Designing an antibody Fv against a DMP19 domain protein

The target is the DNA mimic protein DMP19 C-terminal domain-containing protein from Bacillota: MKVLVKKEKMENNEYYLWNRFIECLLNEEFGDDLSRIQKVAKHCFWYDAEMNSGGHSGYFECYSDENFDEIEKSLVNIGAEEYAKNFKIAIETGEKDDYIITDDKFGELTPVLTDIIRTYVMDNINEFFIIVG

Starting Fv, each chain numbered sequentially: VH: QVQLQQSGPRLVRPSQTLSLTCAISGDSVSSKNMSWSWIRQSPSRGLEWLGRTYYQTSWRNDYAVSVKSRITVNPDTSRNQFTLQLNSVTPEDTALYYCARAFNRRDGGAFVYWGQGTLVTVSS VL: QSALTQPASVSGSPGQSITISCTGTSSDPSPFLPVTWYQQHPDKAPKVLLYYNSRRASGVSSRFSGSKSGNTASLTISGLQAEDQADYHCSSYTVFRTRVFGGGTKLTVL

Co-folded model of the target and the binder:
């Protein structure tokens, strides 16, 4: 479902919607039936968040129940194709070197994945929010 | 093995810059996949991560929002050390300061190696 | 004020089990990313107990266990011993590439 946002809250904070998106994911405010676009953004967001802390080892340990084909496709869908290729390598052979090569590659790619995710969310804002007022 | 040795003044006057150094042995400050942090501890705030420097294709920094306007963390590859500079200090910056190393993207980013700690007092 | 909330103190008797909570706020550091737990004895630097919510660091007793449910991580110490008397800290990453610590919990063994 979409979340209501008052236009007045946006006027003093250009990052309000991005921060609100993060809060909505954490509190599950989009509900149980996510749209395709919402699900793609959620998958990429949590992958990026874990990669900035525990790396591929942490991601595979903490998100072991995820459908990794869908994670890869989600990265492609937001335009993060080099991140998707790296993720596939991590799945297939990354454990052999404790993900050192694929974790390094993640840190070298530009633009940073967070920026790609933010652009995707902001380009599709009407899939997340209903702006009122 | 890896050791972190801190140095720097223990008394700093308000409005001055607090400067600390962490010398590294058993590793290189430019080691791939390592990050070098400053953490402080006080009775009122507990442990507080201040910021880090690390090398990944280029030197990068991340800083805690609470000190971002006043902090600089710099590597020194020639001396194999890294430094903290905290500008415009007040008595609220009085704390025990630690340097620490963690892996980037491994072991949950846990801080396994710590310096010995430096108690810095900010007072007139 | 810490973005991760811990009780200020807990106490237990030798042989008991105790649990220390670490609760993130929904707004900062909003993502309850995997938690690292530290033990700190007086006049010493913190020592890693658990990372990734529940994985014990090398050499850490199986008496220490961890979990995360929703926005709350928990550290459980079973078979409490006198040497477990220490401060305990939780830590996590934010989505802005920064680190946060909880306020710390003083464990007293009576």
């Amino acid at each position: 479902m979409k979340v209501l946002v008052k236009k007045e809250k946006m006027e003093n904070n250009e990052y309000y919607l991005w921060n609100r998106f993060i809060e909505c994911l954490l509190n599950e405010e989009f509900g149980d039936d996510l749209s395709r676009i919402q699900k793609v953004a959620k998958h990429c967001f949590w992958y990026d968040a874990e990669m900035n802390s525990g790396g591929h080892s942490g991601y595979f340990e903490c998100y072991s129940d995820e459908n990794f084909d869908e994670i890869e496709k989600s990265l492609v869908n937001i335009g993060a194709e080099e991140y998707a290729k790296n993720f596939k390598i991590a799945i297939e052979t990354g454990e052999k070197d404790d993900y050192i090569i694929t974790d390094d590659k993640f840190g070298e790619l530009t633009p940073v994945l967070t920026d790609i995710i933010r652009t995707y969310v902001m380009d599709n804002i009407n899939e997340f929010f209903i702006i009122v007022g | 093995q890896v050791q972190l040795q801190q140095s720097g003044p223990r008394l700093v006057r308000p409005s001055q810059t607090l400067s600390l150094t962490c010398a590294i042995s058993g590793d290189s400050v430019s080691s791939k996949n390592m990050s070098w942090s400053w953490i402080r501890q006080s009775p009122s705030r507990g442990l507080e991560w201040l910021g880090r420097t690390y090398y990944q294709t280029s030197w990068r920094n991340d800083y805690a929002v609470s000190v971002k306007s006043r902090i600089t963390v710099n590597p020194d590859t020639s001396r194999n050390q890294f430094t903290l500079q905290l500008n415009s200090v007040t008595p609220e910056d009085t704390a025990l300061y630690y340097c620490a190393r963690a892996f980037n993207r491994r072991d949950g980013g846990a801080f396994v190696y710590w310096g010995q700690g430096t108690l810095v007092t900010v007072s007139s | 004020q810490s973005a991760l909330t811990q009780p200020a103190s807990v106490s237990g008797s030798p042989g008991q089990s105790i649990t220390i909570s670490c609760t993130g706020t929904s707004s900062d550091p909003s993502p309850f990313l995997p938690v690292t737990w530290y033990q700190q004895h007086p006049d010493k630097a913190p020592k890693v107990l658990l990372y990734y919510n529940s994985r014990r660091a090398s050499g850490v007793s199986s008496r220490f266990s961890g979990s995360k449910s929703g926005n709350t991580a928990s550290l459980t110490i079973s078979g409490l011993q006198a040497e477990d008397q220490a401060d305990y800290h939780c830590s996590s990453y934010t989505v802005f590439r920064t680190r946060v610590f909880g306020g710390g919990t003083k464990l007293t063994v009576l």

All structures and binding effects here are computed estimates that still need experimental testing.

1. H:T57R, L:Y93A and L:R97D come together (H: and L: mark the binder's heavy and light chains; target residues are unprefixed). H:Thr57 rests on Glu108 and L:Tyr93 on Asn52 and Ser53, while L:Arg97 grazes Asn52. From what the model says, the trio likely diminishes binding greatly. No reliable pose emerges to explain why, and the start remains the parent.

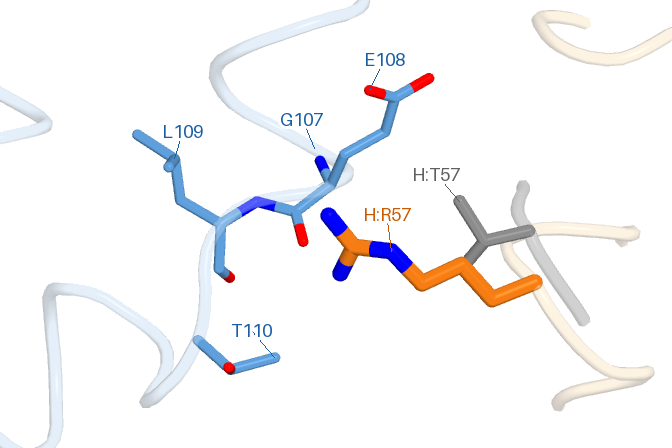
H:T57R overlaid on the parent's pose near Glu108 and Thr110, with the old side chain gray, the new one orange and target residues blue. Throughout, dashed lines are the polar contacts of just the one model drawn; the text counts only contacts that most of the models share.

2. H:N104I and L:P31G replace residues with no steady target contact. Relative to the parent, the pair is predicted to favor complex formation, and it is kept. H:Ile104 only brushes Asn52 and Ser53, and L:Gly31 makes no lasting contact. However, H:Arg105 gains a hydrogen bond to Asn52, and L:Pro29 and L:Phe32 reach Ile22 and Leu26, respectively, suggesting that the loops settle differently.

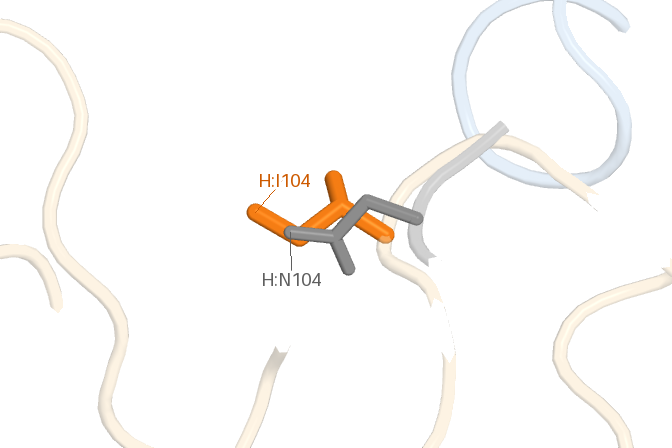
H:N104I, with no target residue near enough to draw.

3. L:F96N replaces a ring lying against Tyr15 and Trp18. The variant's predicted affinity drops sharply, so the parent stays. The model cannot place it with confidence; a small polar amide is probably a poor match for this aromatic patch.

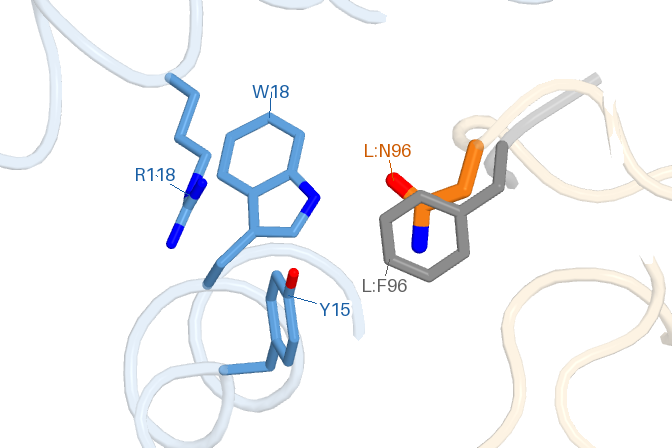
L:F96N beside Tyr15, Trp18 and Arg118.

4. H:T57Y accompanies H:R105H. H:Thr57 skims Gly107 and Glu108, while H:Arg105 hydrogen-bonds to Met51, Asn52 and Gly55 and leans on Asp103 and Phe106. With both in place, the target is expected to be engaged far worse than by the parent, which stays. The pose is uncertain, and neither substitution can be blamed alone.

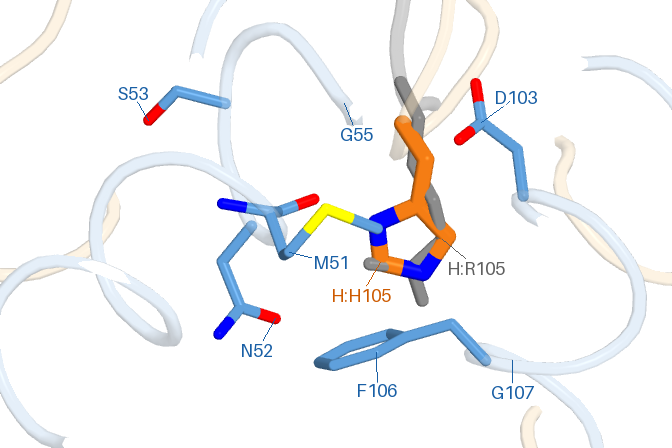
H:R105H among Met51, Asn52, Asp103 and Phe106.

5. H:R105H comes with L:Y93I, replacing that same arginine and the tyrosine covering Asn52 and Ser53. What the pair does to modelled binding is weaken it severely, and it is dropped. There is no dependable pose, though changing both residues around Asn52 may remove too much support.

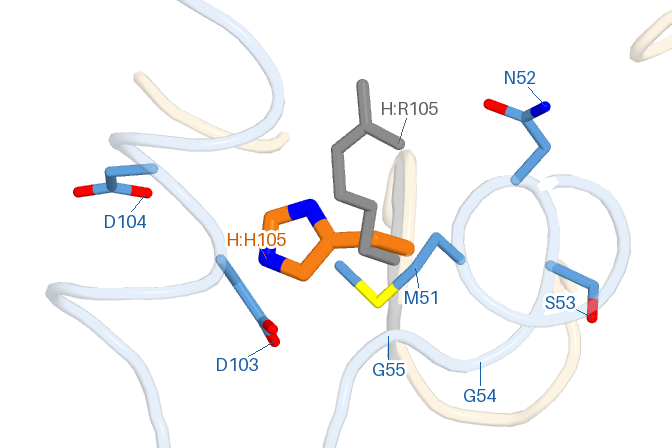
H:R105H overlaid on the parent's pose near Met51, Asn52 and Gly55.

6. H:R105H is combined with L:P34G and L:R55K. H:Arg105 holds Met51 and Asn52, L:Pro34 sits against Glu50, and L:Arg55 forms a salt bridge with Glu61. The computed verdict is that the set seems to help binding, and it becomes the parent. H:His105 keeps the hydrogen bonds to Asn52 and the Met51 backbone, L:Lys55 bonds to Ser57, and H:Asn33 and H:Arg106 engage Asp104. Histidine apparently suits this site given compatible substitutions elsewhere.

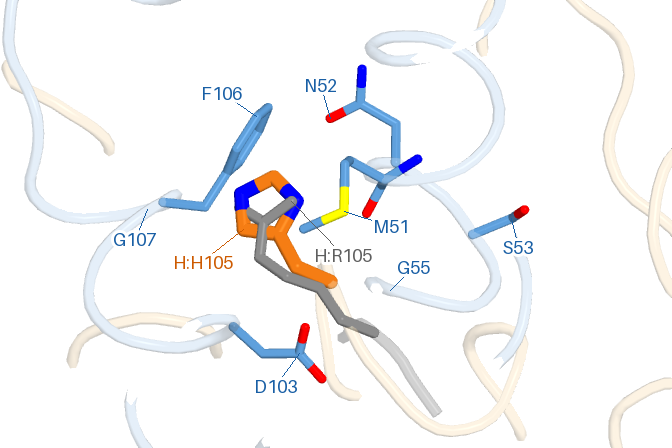
H:R105H beside Met51, Asn52 and Phe106.

7. H:H105N, H:R106D and H:G108T all fall in CDR-H3. H:His105 bonds to Met51 and Asn52, H:Arg106 to Ile100 and Asp104, and H:Gly108 to Ser53, backbone to backbone. According to the model, they likely diminish binding greatly, and none is kept. No trustworthy pose results, but an aspartate facing Asp104 is plausibly repelled.

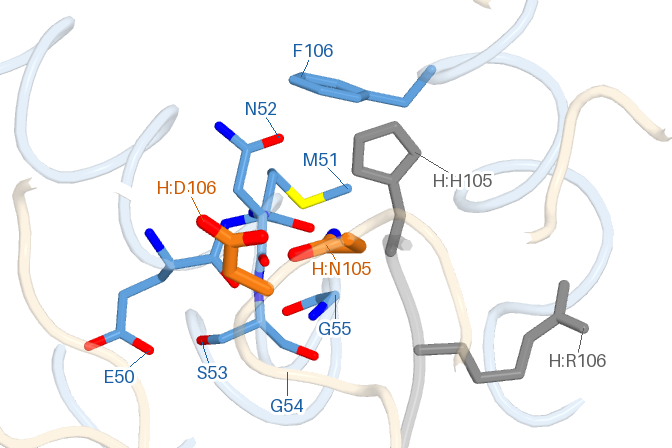
H:H105N and H:R106D overlaid on the parent's pose near Met51, Asn52 and Ser53.

8. L:F96W and L:R97K replace a ring resting on Ile22 and an arginine hydrogen-bonded to Asn52 and Thr114. Relative to the parent, they are predicted to strongly disfavor complex formation and are discarded. The pose shifts: L:Trp96 only grazes Ile22 and Leu26, L:Lys97 disengages, and H:His105 loses its Asn52 bond. Extra ring bulk or the missing guanidinium could be responsible.

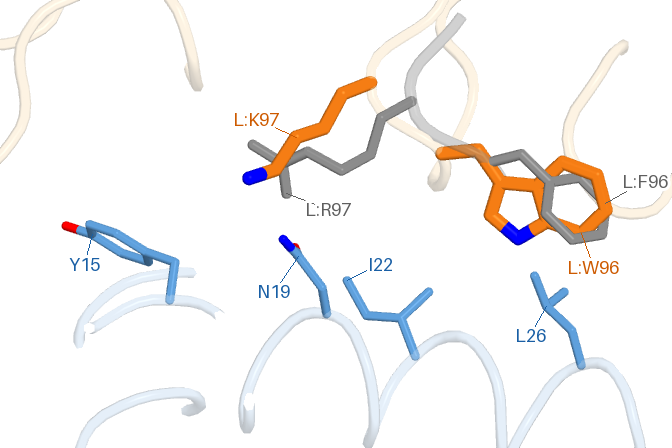
L:F96W and L:R97K with Asn19, Ile22 and Leu26, the parent overlaid on the new pose.

9. H:Q56L replaces a glutamine touching Val112. Computed affinity decreases, so glutamine stays. H:Leu56 touches both Gly107 and Val112, and the contacts do not explain the loss.

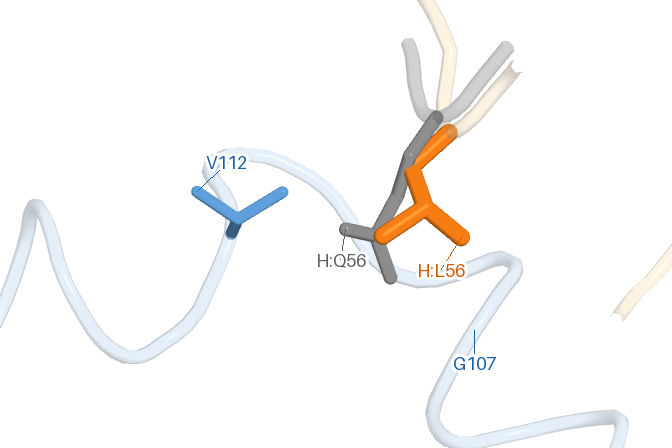
H:Q56L next to Gly107 and Val112.

10. L:S30R replaces a serine just reaching Leu26. With it in place, the target is predicted to be engaged better than by the parent, and it carries forward. L:Arg30 also just reaches Leu26, while H:Arg106 trades its Asp104 salt bridge for one with Asp98 and bonds to that residue's backbone. The benefit may therefore be indirect.

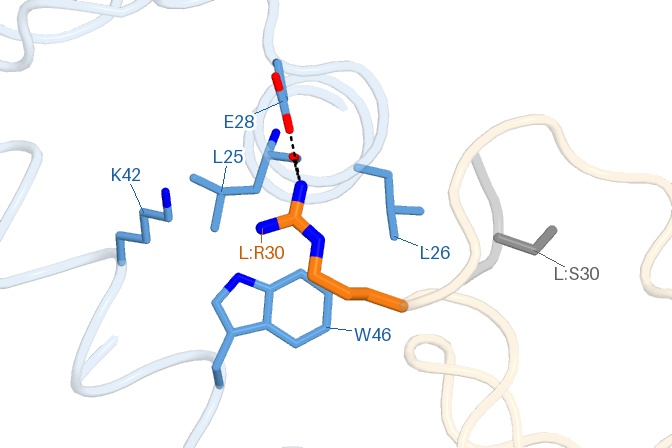
L:S30R near Leu26, Glu28, Lys42 and Trp46, the parent overlaid on the new pose.

11. H:T57S and L:R30D alter glancing contacts, with the Glu108 to Val112 stretch and with Leu26, respectively. Their effect on predicted binding is to weaken it, so the parent stays. H:Ser57 still skims Thr110 and Val112, L:Asp30 loses contact, and H:Arg106 gives up its salt bridges with Asp98 and Asp103. Added negative charge may suit this acidic target poorly.

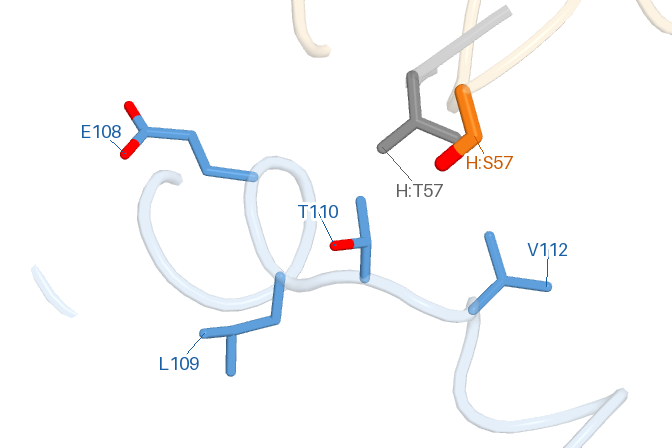
H:T57S beside Glu108, Leu109, Thr110 and Val112.

12. L:Y93R replaces the ring over Asn52 and Ser53. The model's verdict is that it seems to hurt binding badly, and it is dropped. L:Arg93 gains a salt bridge with Glu50, but H:Lys32 loses its own with Glu108, and hydrogen bonds from H:His105 to Asn52 and H:Arg106 to Asp98 disappear. The new ion pair apparently costs more elsewhere than it returns.

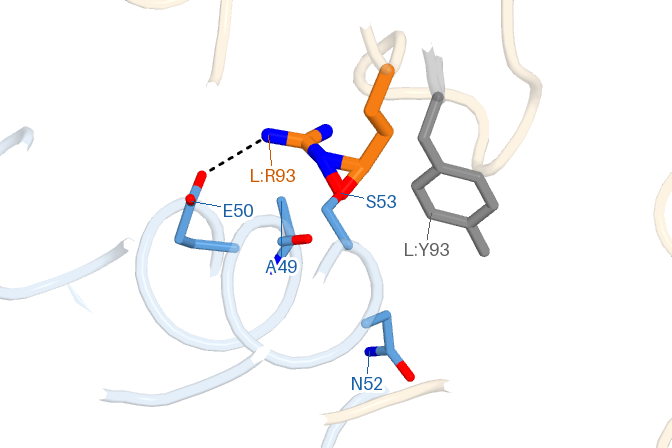
L:Y93R among Ala49, Glu50, Asn52 and Ser53.

13. L:Y93I and L:R97N replace that same tyrosine and an arginine hydrogen-bonded to Asn52. From what the model says, the pair likely enhances binding, and it becomes the parent. L:Ile93 rests on Ser53, L:Asn97 brushes Asn52, the L:Leu33 backbone bonds to Ser53, and H:Arg60 reaches Val112. Smaller side chains may ease the fit, though step 5 suggests that isoleucine depends on its context.

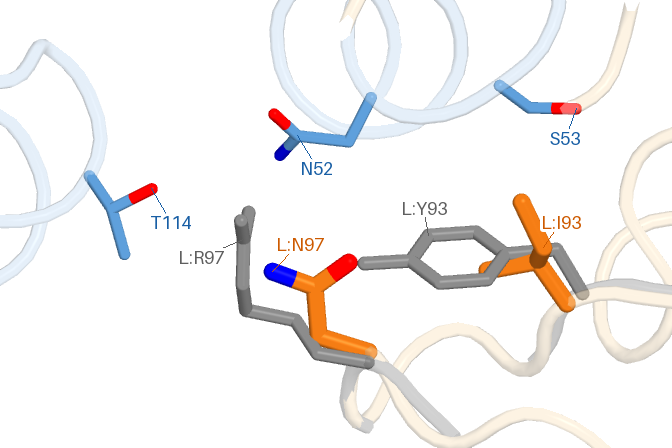
L:Y93I and L:R97N near Asn52, Ser53 and Thr114.

14. L:D28M, L:F96S and L:N97V come together. L:Asp28 lies against Leu26, L:Phe96 covers Asn19 and Ile22, and L:Asn97 grazes Asn52. The variant's predicted affinity falls, and the parent stays. L:Met28 keeps Leu26 and L:Val97 meets Asn52, but L:Ser96 disengages and L:Val95 leaves Ile22. Lost hydrophobic packing is the likely cause, consistent with step 3.

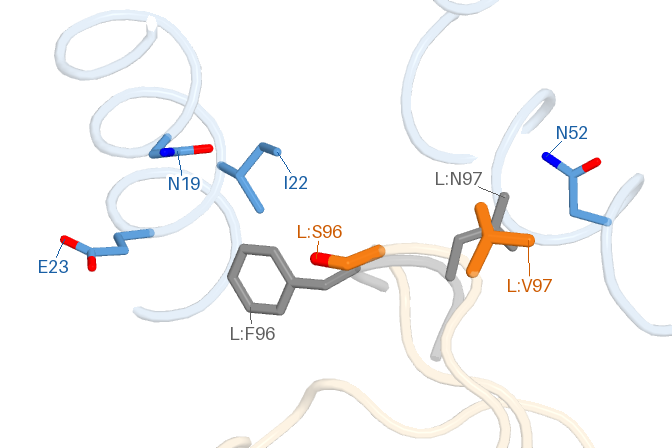
L:F96S and L:N97V with Asn19, Ile22, Glu23 and Asn52.

15. H:N33D, L:F96M and L:N97H replace, respectively, a hydrogen-bond partner of Asp104, the ring on Asn19 and Ile22, and the amide near Asn52. With them in place, modelled engagement is far worse than the parent's, and none is kept. L:Met96 retains Ile22 and L:His97 meets Asn52 and Thr114, but H:Asp33 sits close to the like-charged Asp104. Repulsion may contribute, along with CDR-H3 losing its bonds to Met51 and Asp98.

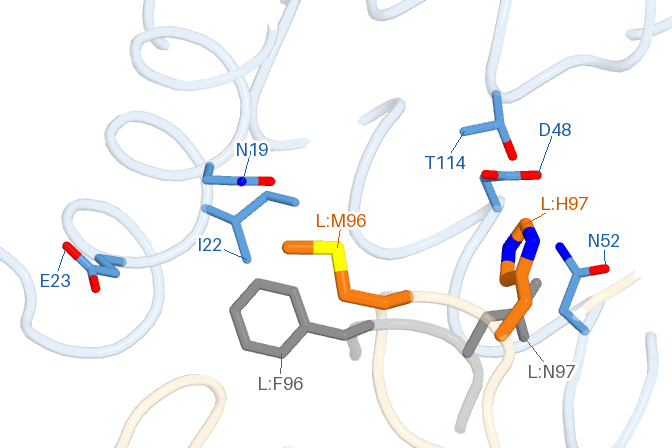
L:F96M and L:N97H with Asn19, Ile22, Asn52 and Thr114.

The best design comes from step 13 and is predicted to bind far better than the start. It carries H:N104I, H:R105H, L:S30R, L:P31G, L:P34G, L:R55K, L:Y93I and L:R97N: VH: QVQLQQSGPRLVRPSQTLSLTCAISGDSVSSKNMSWSWIRQSPSRGLEWLGRTYYQTSWRNDYAVSVKSRITVNPDTSRNQFTLQLNSVTPEDTALYYCARAFIHRDGGAFVYWGQGTLVTVSS VL: QSALTQPASVSGSPGQSITISCTGTSSDPRGFLGVTWYQQHPDKAPKVLLYYNSKRASGVSSRFSGSKSGNTASLTISGLQAEDQADYHCSSITVFNTRVFGGGTKLTVL

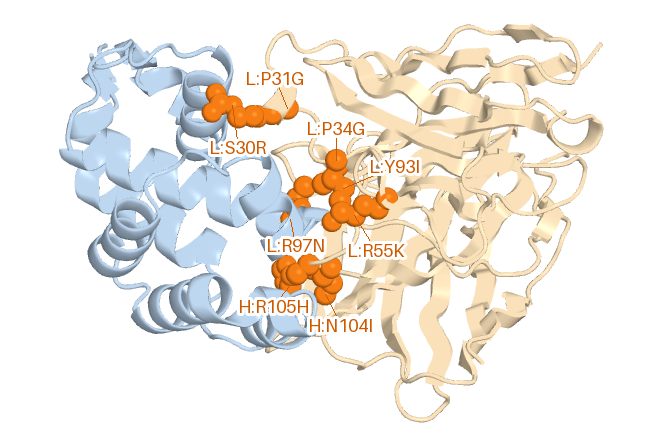
The final complex, with the target pale blue, the binder pale orange and substituted side chains as orange spheres.

The predictions favor a binder that hydrogen-bonds to the target from Met51 to Ser53, using a donor such as histidine or arginine at H:105 and the backbones of H:Gly108 and L:Leu33. The acidic patch is best met by positive or neutral polar side chains: H:Arg106 for Asp98 and Asp103, H:Lys32 for Glu108, and H:Asn33 for Asp104. On the light chain, hydrophobic L:Val95 and L:Phe96 cover Ile22, while L:Tyr52 and L:Lys55 bond to Glu50 and Ser57, respectively. Arginine is favored at L:30, as is isoleucine at L:93 when paired with L:Asn97.

The predictions argue against arginine at L:93, leucine at H:56 and replacing L:Phe96, especially with a small polar residue. Every variant that adds an aspartate also fares worse, although each carries other substitutions. Combinations deserve judging as a whole, since H:R105H and L:Y93I each appear in both predicted gains and predicted losses.